# Mutating a minibinder against a Brevibacillus YolD-like protein

The target was a YolD-like family protein from Brevibacillus, possibly a single domain of it. Its site spanned a largely hydrophobic N-terminal loop, the following helix, and strands and loops mixing charged and nonpolar side chains.

Target sequence: MSIKINDPIGMGFKLPEHVAELINHAYEKTLVPKPELEDDEMVEIDRLMRASMTEDFAVTVRYWKEMRPGLGEIHQMWGVVQRIDPVRKQAKTVNTTDIMWINLSDITAVIG

Starting binder, 85 residues: HKALLRELKQILREAQAFLAMLQRNQAAAMKEYKKAAKRRKYMSKKAAAADEEKQREQEIRDAENIMMMQIIVRVLKMLIAELEQ

Predicted starting complex, target first:
């Protein structure tokens, strides 16, 4: 079932339904399935995230975010990995303008 | 066709303004989170953990709201470009 975006955040920004339908239709065409990772890619991701956290240097975190069942969007976030939450299985990545908690299972690459 | 294009352009301006406001609010919140981190040093472990969890929930919500508005702006630009050809 598709996620509708006609009232995306509930903070008083609302879209007319006909515009929301146009946006949803166009957006859905851009989505891709989750990339599959090899074992060595997973190991390198873990190594770079931990290095960023302990040595305080920025990396680019590439991740897949599911927006529709089985389909999603590839995103990138440049920043320092500040924390890894083992209970929620998320990484906190921070730069001067953005803070993002990214699901570890959704990370597809880390580029240092 | 022309009426829709004008409507989409107005909505794009509004969406861009709203996105800019969300980004300013997140930047301001980063400053407050630094102050909150200092205050947590003087709290009990239980109180500090609860405060950190509240902050984490807000950080996630803020990032998701910004992402949704970035998508809306991007797709509106795509739609407008297609109509203008």
């Amino acid at each position: 079932m598709s996620i509708k975006i006609n009232d995306p955040i509930g903070m008083g920004f609302k879209l007319p339904e006909h515009v929301a339908e146009l946006i949803n239709h166009a957006y859905e065409k851009t989505l891709v399935p989750k990339p599959e990772l090899e074992d060595d890619e997973m190991v390198e991701i873990d190594r770079l995230m931990r290095a960023s956290m302990t040595e305080d240097f920025a990396v680019t975190v590439r991740y897949w975010k599911e927006m529709r069942p089985g389909l999603g969007e590839i995103h990138q976030m440049w920043g320092v990995v500040q924390r890894i939450d083992p209970v929620r299985k998320q990484a906190k990545t921070v730069n001067t303008t953005d803070i993002m908690w990214i699901n570890l299972s959704d990370i597809t690459a880390v580029i240092g | 066709h022309k009426a829709l294009l004008r409507e989409l352009k107005q909505i794009l301006r509004e969406a861009q303004a709203f996105l800019a406001m969300l980004q300013r609010n997140q930047a301001a919140a980063m400053k407050e989170y630094k102050k909150a981190a200092k205050r947590r040093k003087y709290m009990s472990k239980k109180a500090a953990a609860a405060d950190e969890e509240k902050q984490r929930e807000q950080e996630i919500r803020d990032a998701e709201n910004i992402m949704m508005m970035q998508i809306i702006v991007r797709v509106l630009k795509m739609l407008i470009a297609e109509l203008e050809q």

Every structure and outcome described here was computed rather than measured. Each step mutated the working design, the best binder so far, which met the target with two helices.

## Step 1: Ile60 to Tyr, Ile71 to Lys, Leu79 to Phe

These mutations were a large predicted setback, leaving no reliable pose. The original side chains had packed against target Trp101, Tyr27, and Leu22 with Ile23, respectively. Added bulk or charge may have disrupted this nonpolar packing.

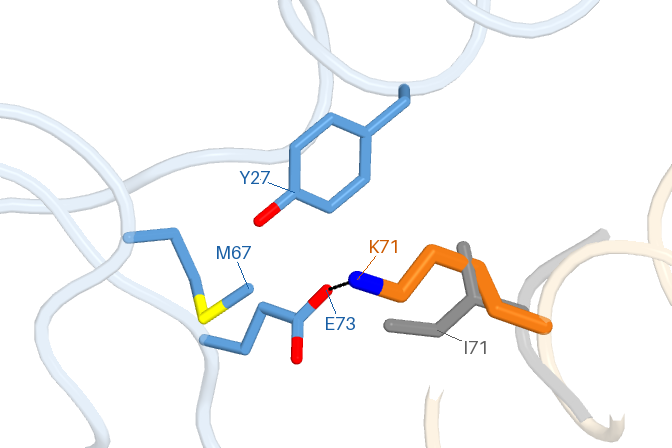
Ile71 to Lys near target Tyr27, Met67 and Glu73, with the old side chain gray, the new one orange and target residues blue. These views use one predicted model apiece and draw its polar contacts as dashes; the text goes by what most predictions agree on, which may be fewer bonds.

## Step 2: Met69 to Val, Arg74 to Asn, Val75 to Phe

This form was predicted to perform worse than the working design. Binder Val69 lost methionine's contact with target Phe13, and Asn74 lost the salt bridge to target Glu73. Binder Phe75 added target Ala26 and Thr30 to its contacts, apparently without compensating.

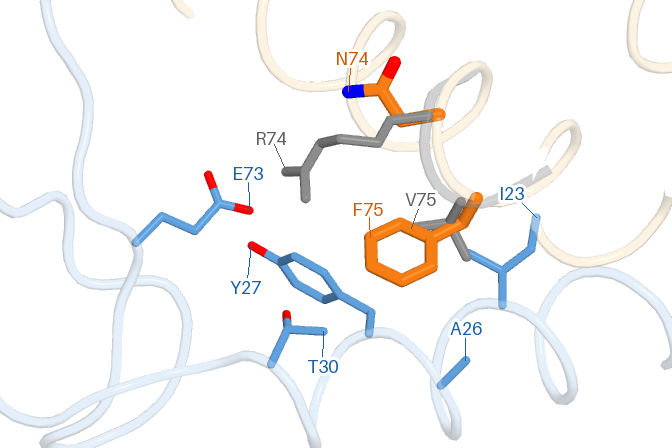
Val75 to Phe and Arg74 to Asn, with target Ile23, Ala26, Tyr27, Thr30 and Glu73.

## Step 3: Glu7 to Gln, Met30 to Arg, Gln55 to Asp

Adding these mutations was expected to leave binding about the same. Binder Gln7 still hydrogen-bonded to target His18, suggesting that bond needed no charge. Binder Arg30 and Asp55 made no stable contacts, and packing on target Asp98 and Ile99 diminished.

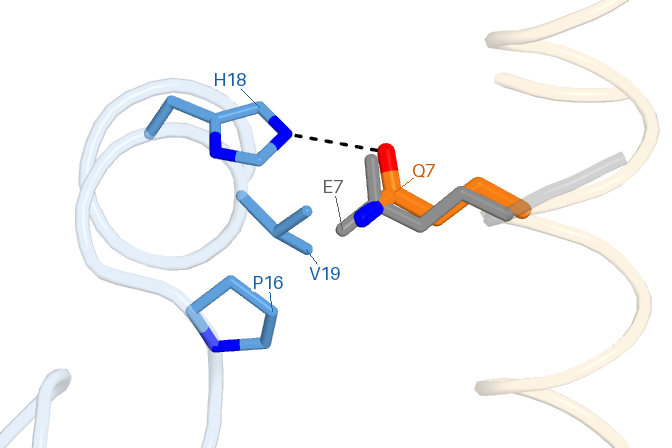
Glu7 to Gln beside target Pro16, His18 and Val19.

## Step 4: Phe18 to Tyr, Glu52 to Arg, Ile71 to Leu

Our model estimated that this set hardly changed binding. Binder Tyr18 added a hydrogen bond to the target's Gly12 backbone, and Leu71 reached target Ile3. Reversing the charge at 52 removed a salt bridge to target Arg83, perhaps offsetting those gains.

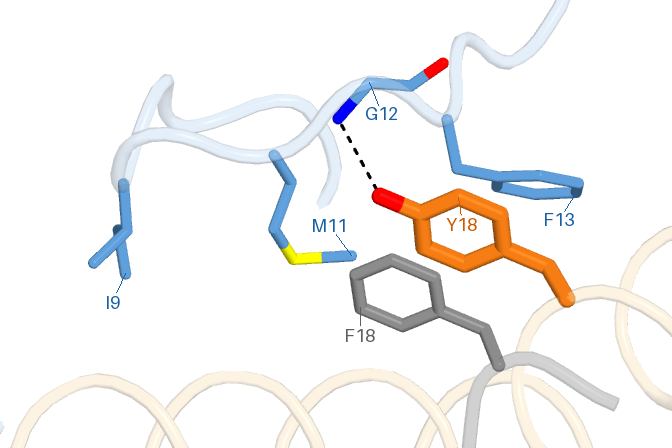
Phe18 to Tyr beside target Met11, Gly12 and Phe13.

## Step 5: Glu7 to Phe, Arg56 to Val, Met68 to Ser

For this variant, predicted affinity stayed roughly level. Binder Phe7 traded a hydrogen bond for packing on target Pro16 and Val19. That may have balanced the shorter Val56 losing target Arg88, Gln90 and Trp101, and binder Ser68 losing target Pro8.

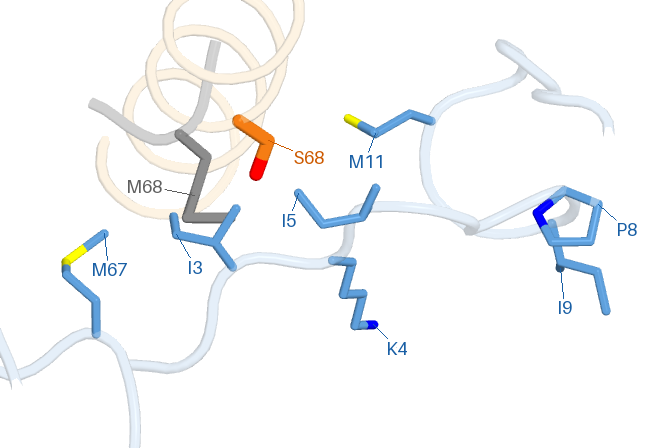
Met68 to Ser near target Ile3, Lys4 and Pro8.

## Step 6: Ile11 to Leu, Glu53 to Met, Ile72 to Phe

The prediction was a severe setback, with no dependable placement of the binder. Its Ile11 had rested on target Pro16 and Val19, Glu53 had paired with target Arg88, and Ile72 had grazed target Ile5, Leu15 and Ile23. Crowding or the missing charge may have contributed.

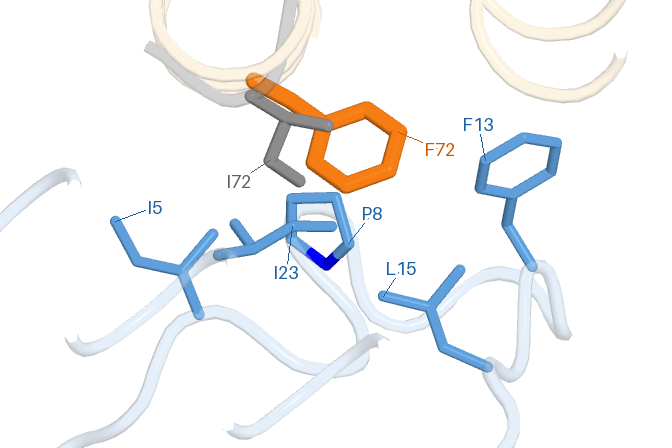
Ile72 to Phe among target Ile5, Leu15 and Ile23.

## Step 7: Leu4 to Gln, Ala15 to Trp, Ile72 to Tyr

In the model, this form performed worse than the working design. Both new aromatic side chains found packing around target Pro8. However, binder positions 4, 7, 8 and 15 lost their hold on target Leu22, His18, Val19 and Phe13, respectively, suggesting the first helix sat less well.

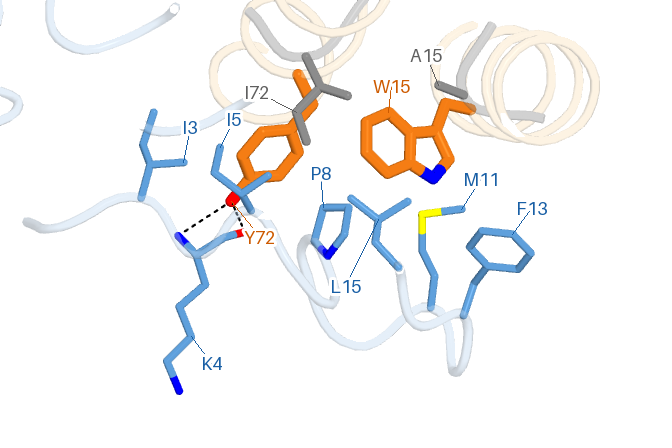
Ile72 to Tyr and Ala15 to Trp, with target Ile3, Ile5, Pro8, Met11 and Leu15.

## Step 8: Phe18 to His, Ala27 to Leu, Glu64 to Asp

Adding these mutations was expected to tighten binding, and they entered the working design. Binder His18 hydrogen-bonded to the target's Met11 backbone while staying against target Phe13. Binder Asp64 formed a salt bridge with target Lys65, which the longer glutamate had only brushed, and Leu27 lightly touched target Thr96. The polar contacts plausibly helped, though neither was tested alone.

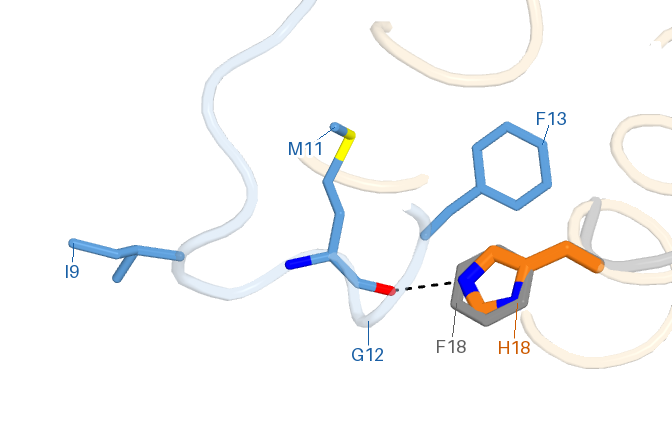
Phe18 to His beside target Met11, Gly12 and Phe13.

## Step 9: Leu4 to Tyr, Ile60 to Lys, Val75 to Trp

Our model estimated that this set diminished binding. Binder Lys60 gave up packing on target Trp101 and lay near target Lys65, probably causing repulsion. Binder position 4 moved from target Leu22 to target His18, while Trp75 spread farther along the target helix.

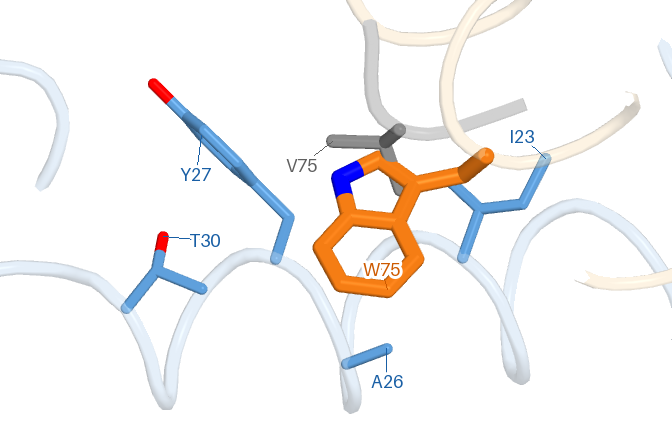
Val75 to Trp with target Ile23, Ala26, Tyr27 and Thr30.

## Step 10: Glu14 to Phe, Met67 to Thr, Ile71 to Tyr

Predicted affinity fell sharply, and the pose became uncertain. Binder Met67 had lain against target Tyr63, Lys65, His75 and Met100, a span threonine probably could not cover. The new rings might also have crowded target Phe13 and Tyr27, the former partners of binder Glu14 and Ile71.

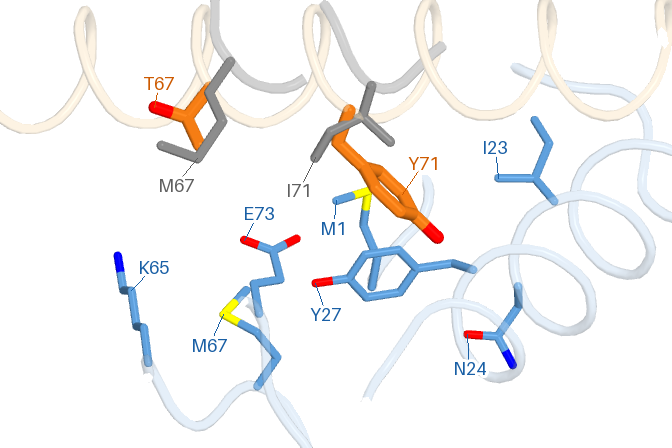
Ile71 to Tyr and Met67 to Thr, near target Tyr27, Lys65 and Glu73.

## Step 11: Glu59 to His, Asn65 to Thr, Arg74 to Asp

The computed result was an essentially neutral change. Salt bridges to target Lys92 and Glu73 disappeared, but binder His59 hydrogen-bonded to target Asp98 and the Ile99 backbone, possibly compensating. Binder Thr65 preserved asparagine's bond to the target's Gly10 backbone.

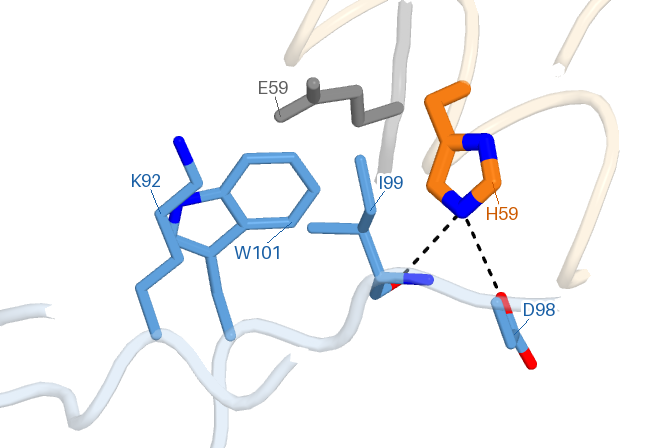
Glu59 to His among target Lys92, Asp98, Ile99 and Trp101.

## Step 12: Leu8 to Ile, Ile11 to Leu, Ile72 to Asn

This form was predicted to perform far worse than the working design and could not be placed reliably. The original residues had together covered target Leu15, Pro16 and Val19. Altered branching and a polar asparagine may have suited that hydrophobic patch poorly.

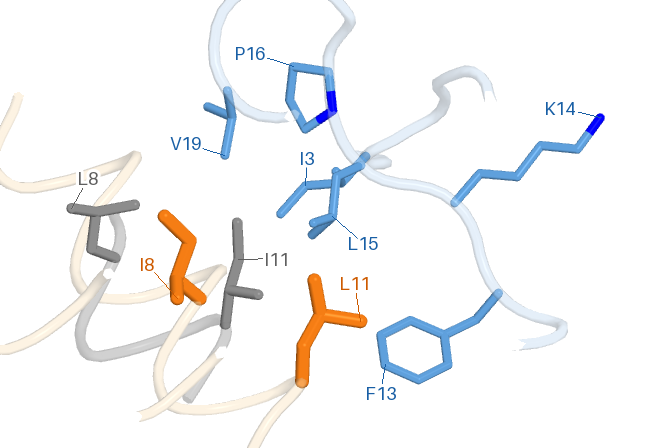
Ile11 to Leu and Leu8 to Ile, near target Leu15, Pro16 and Val19.

## Step 13: Glu7 to Gln, Ala15 to Gly, Leu76 to Tyr

These mutations were expected to make binding much weaker, and no trustworthy pose emerged. Binder Ala15 had contacted target Phe13, and Leu76 had contacted target Ile23. Since Gln7 was tolerated in step 3, glycine's flexibility or tyrosine's bulk seemed likelier causes.

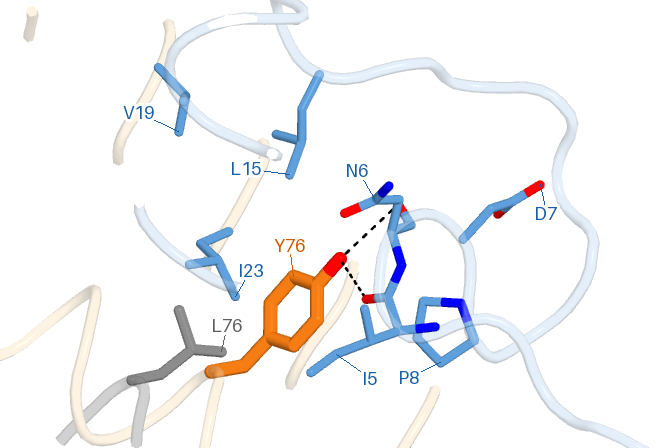
Leu76 to Tyr near target Leu15, Val19 and Ile23.

## Step 14: Ile11 to Leu, Asp64 to Glu, Arg74 to Pro

Our model estimated that this set reduced binding. Binder Leu11 kept isoleucine's partners and added target Leu15, but salt bridges to target Lys65 and Glu73 vanished. The pose shifted, perhaps because proline strained the helix, and binder His18 exchanged the backbone of target Met11 for that of Ile9.

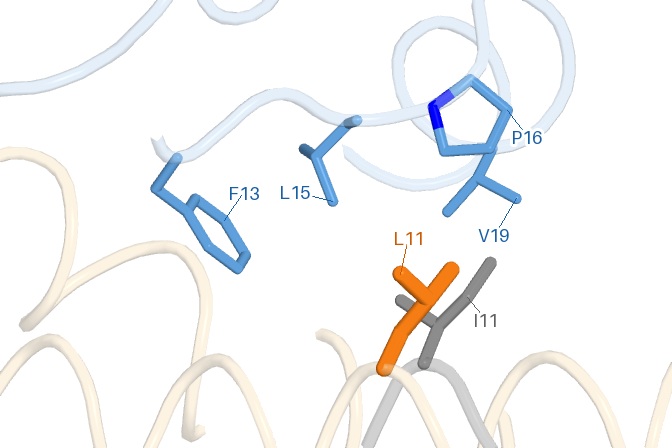
Ile11 to Leu with target Phe13, Leu15, Pro16 and Val19.

## Step 15: Glu53 to Tyr, Glu59 to Ile, Leu79 to Phe

For this variant, computed affinity stayed about level. Both glutamates' salt bridges were lost, but their replacements packed against target Arg88 and Trp101, and binder Glu52 took over pairing with target Lys92. Binder Phe79 additionally reached target Ala26, which made it a less likely cause of the setback in step 1.

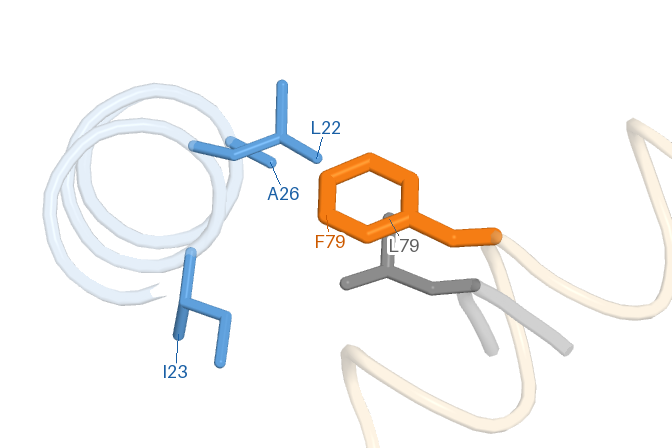
Leu79 to Phe beside target Leu22, Ile23 and Ala26.

## Step 16: Gln26 to Arg, Lys31 to Ala, Val73 to Ile

This set was a predicted improvement and joined the working design. Where binder Gln26 had only skimmed a target loop, the longer, positive Arg26 formed a salt bridge with target Asp98 and hydrogen-bonded to the target's Thr97 backbone. Binder Ala31 and Ile73, like their predecessors, made no lasting target contact, though they could have contributed indirectly.

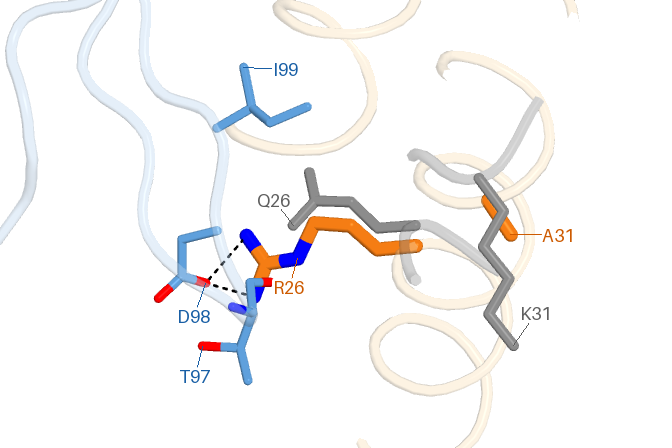
Gln26 to Arg and Lys31 to Ala, with target Thr97, Asp98 and Ile99.

## The final design and what the target favored

Step 16 gave the best design, predicted to bind far better than the start. It carried Phe18 to His, Gln26 to Arg, Ala27 to Leu, Lys31 to Ala, Glu64 to Asp and Val73 to Ile.

Final binder: HKALLRELKQILREAQAHLAMLQRNRLAAMAEYKKAAKRRKYMSKKAAAADEEKQREQEIRDADNIMMMQIIIRVLKMLIAELEQ

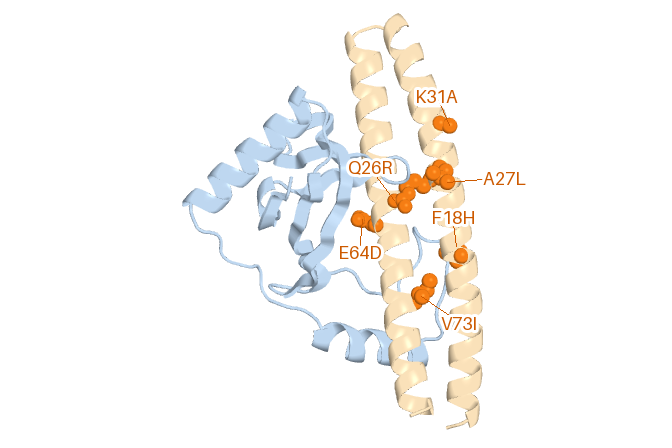
The final complex, with the target pale blue, the binder pale orange and mutated side chains as orange spheres.

The predictions favored a mostly aliphatic binder face against the target's N-terminal loop and helix, built from Leu4, Leu8, Ile11, Ala15, Met69, Ile71, Ile72, Val75, Leu76 and Leu79. Binder Ile60 and Met67 extended that packing onto the strands. Around it, they favored polar groups matched to their neighbors: histidine at 18 for the target's Met11 backbone, a short acid at 64 for target Lys65, and arginine at 26 for target Asp98. Binder positions 7, 52, 56 and 59 were more forgiving.

The predictions disfavored sets that put lysine at 60 or 71, shortened the methionines at 67 or 69, placed aromatics at 75 or 76, or replaced Ile11, Ala15 or Ile72. Because mutations always came in groups, each of these positional preferences remained an inference.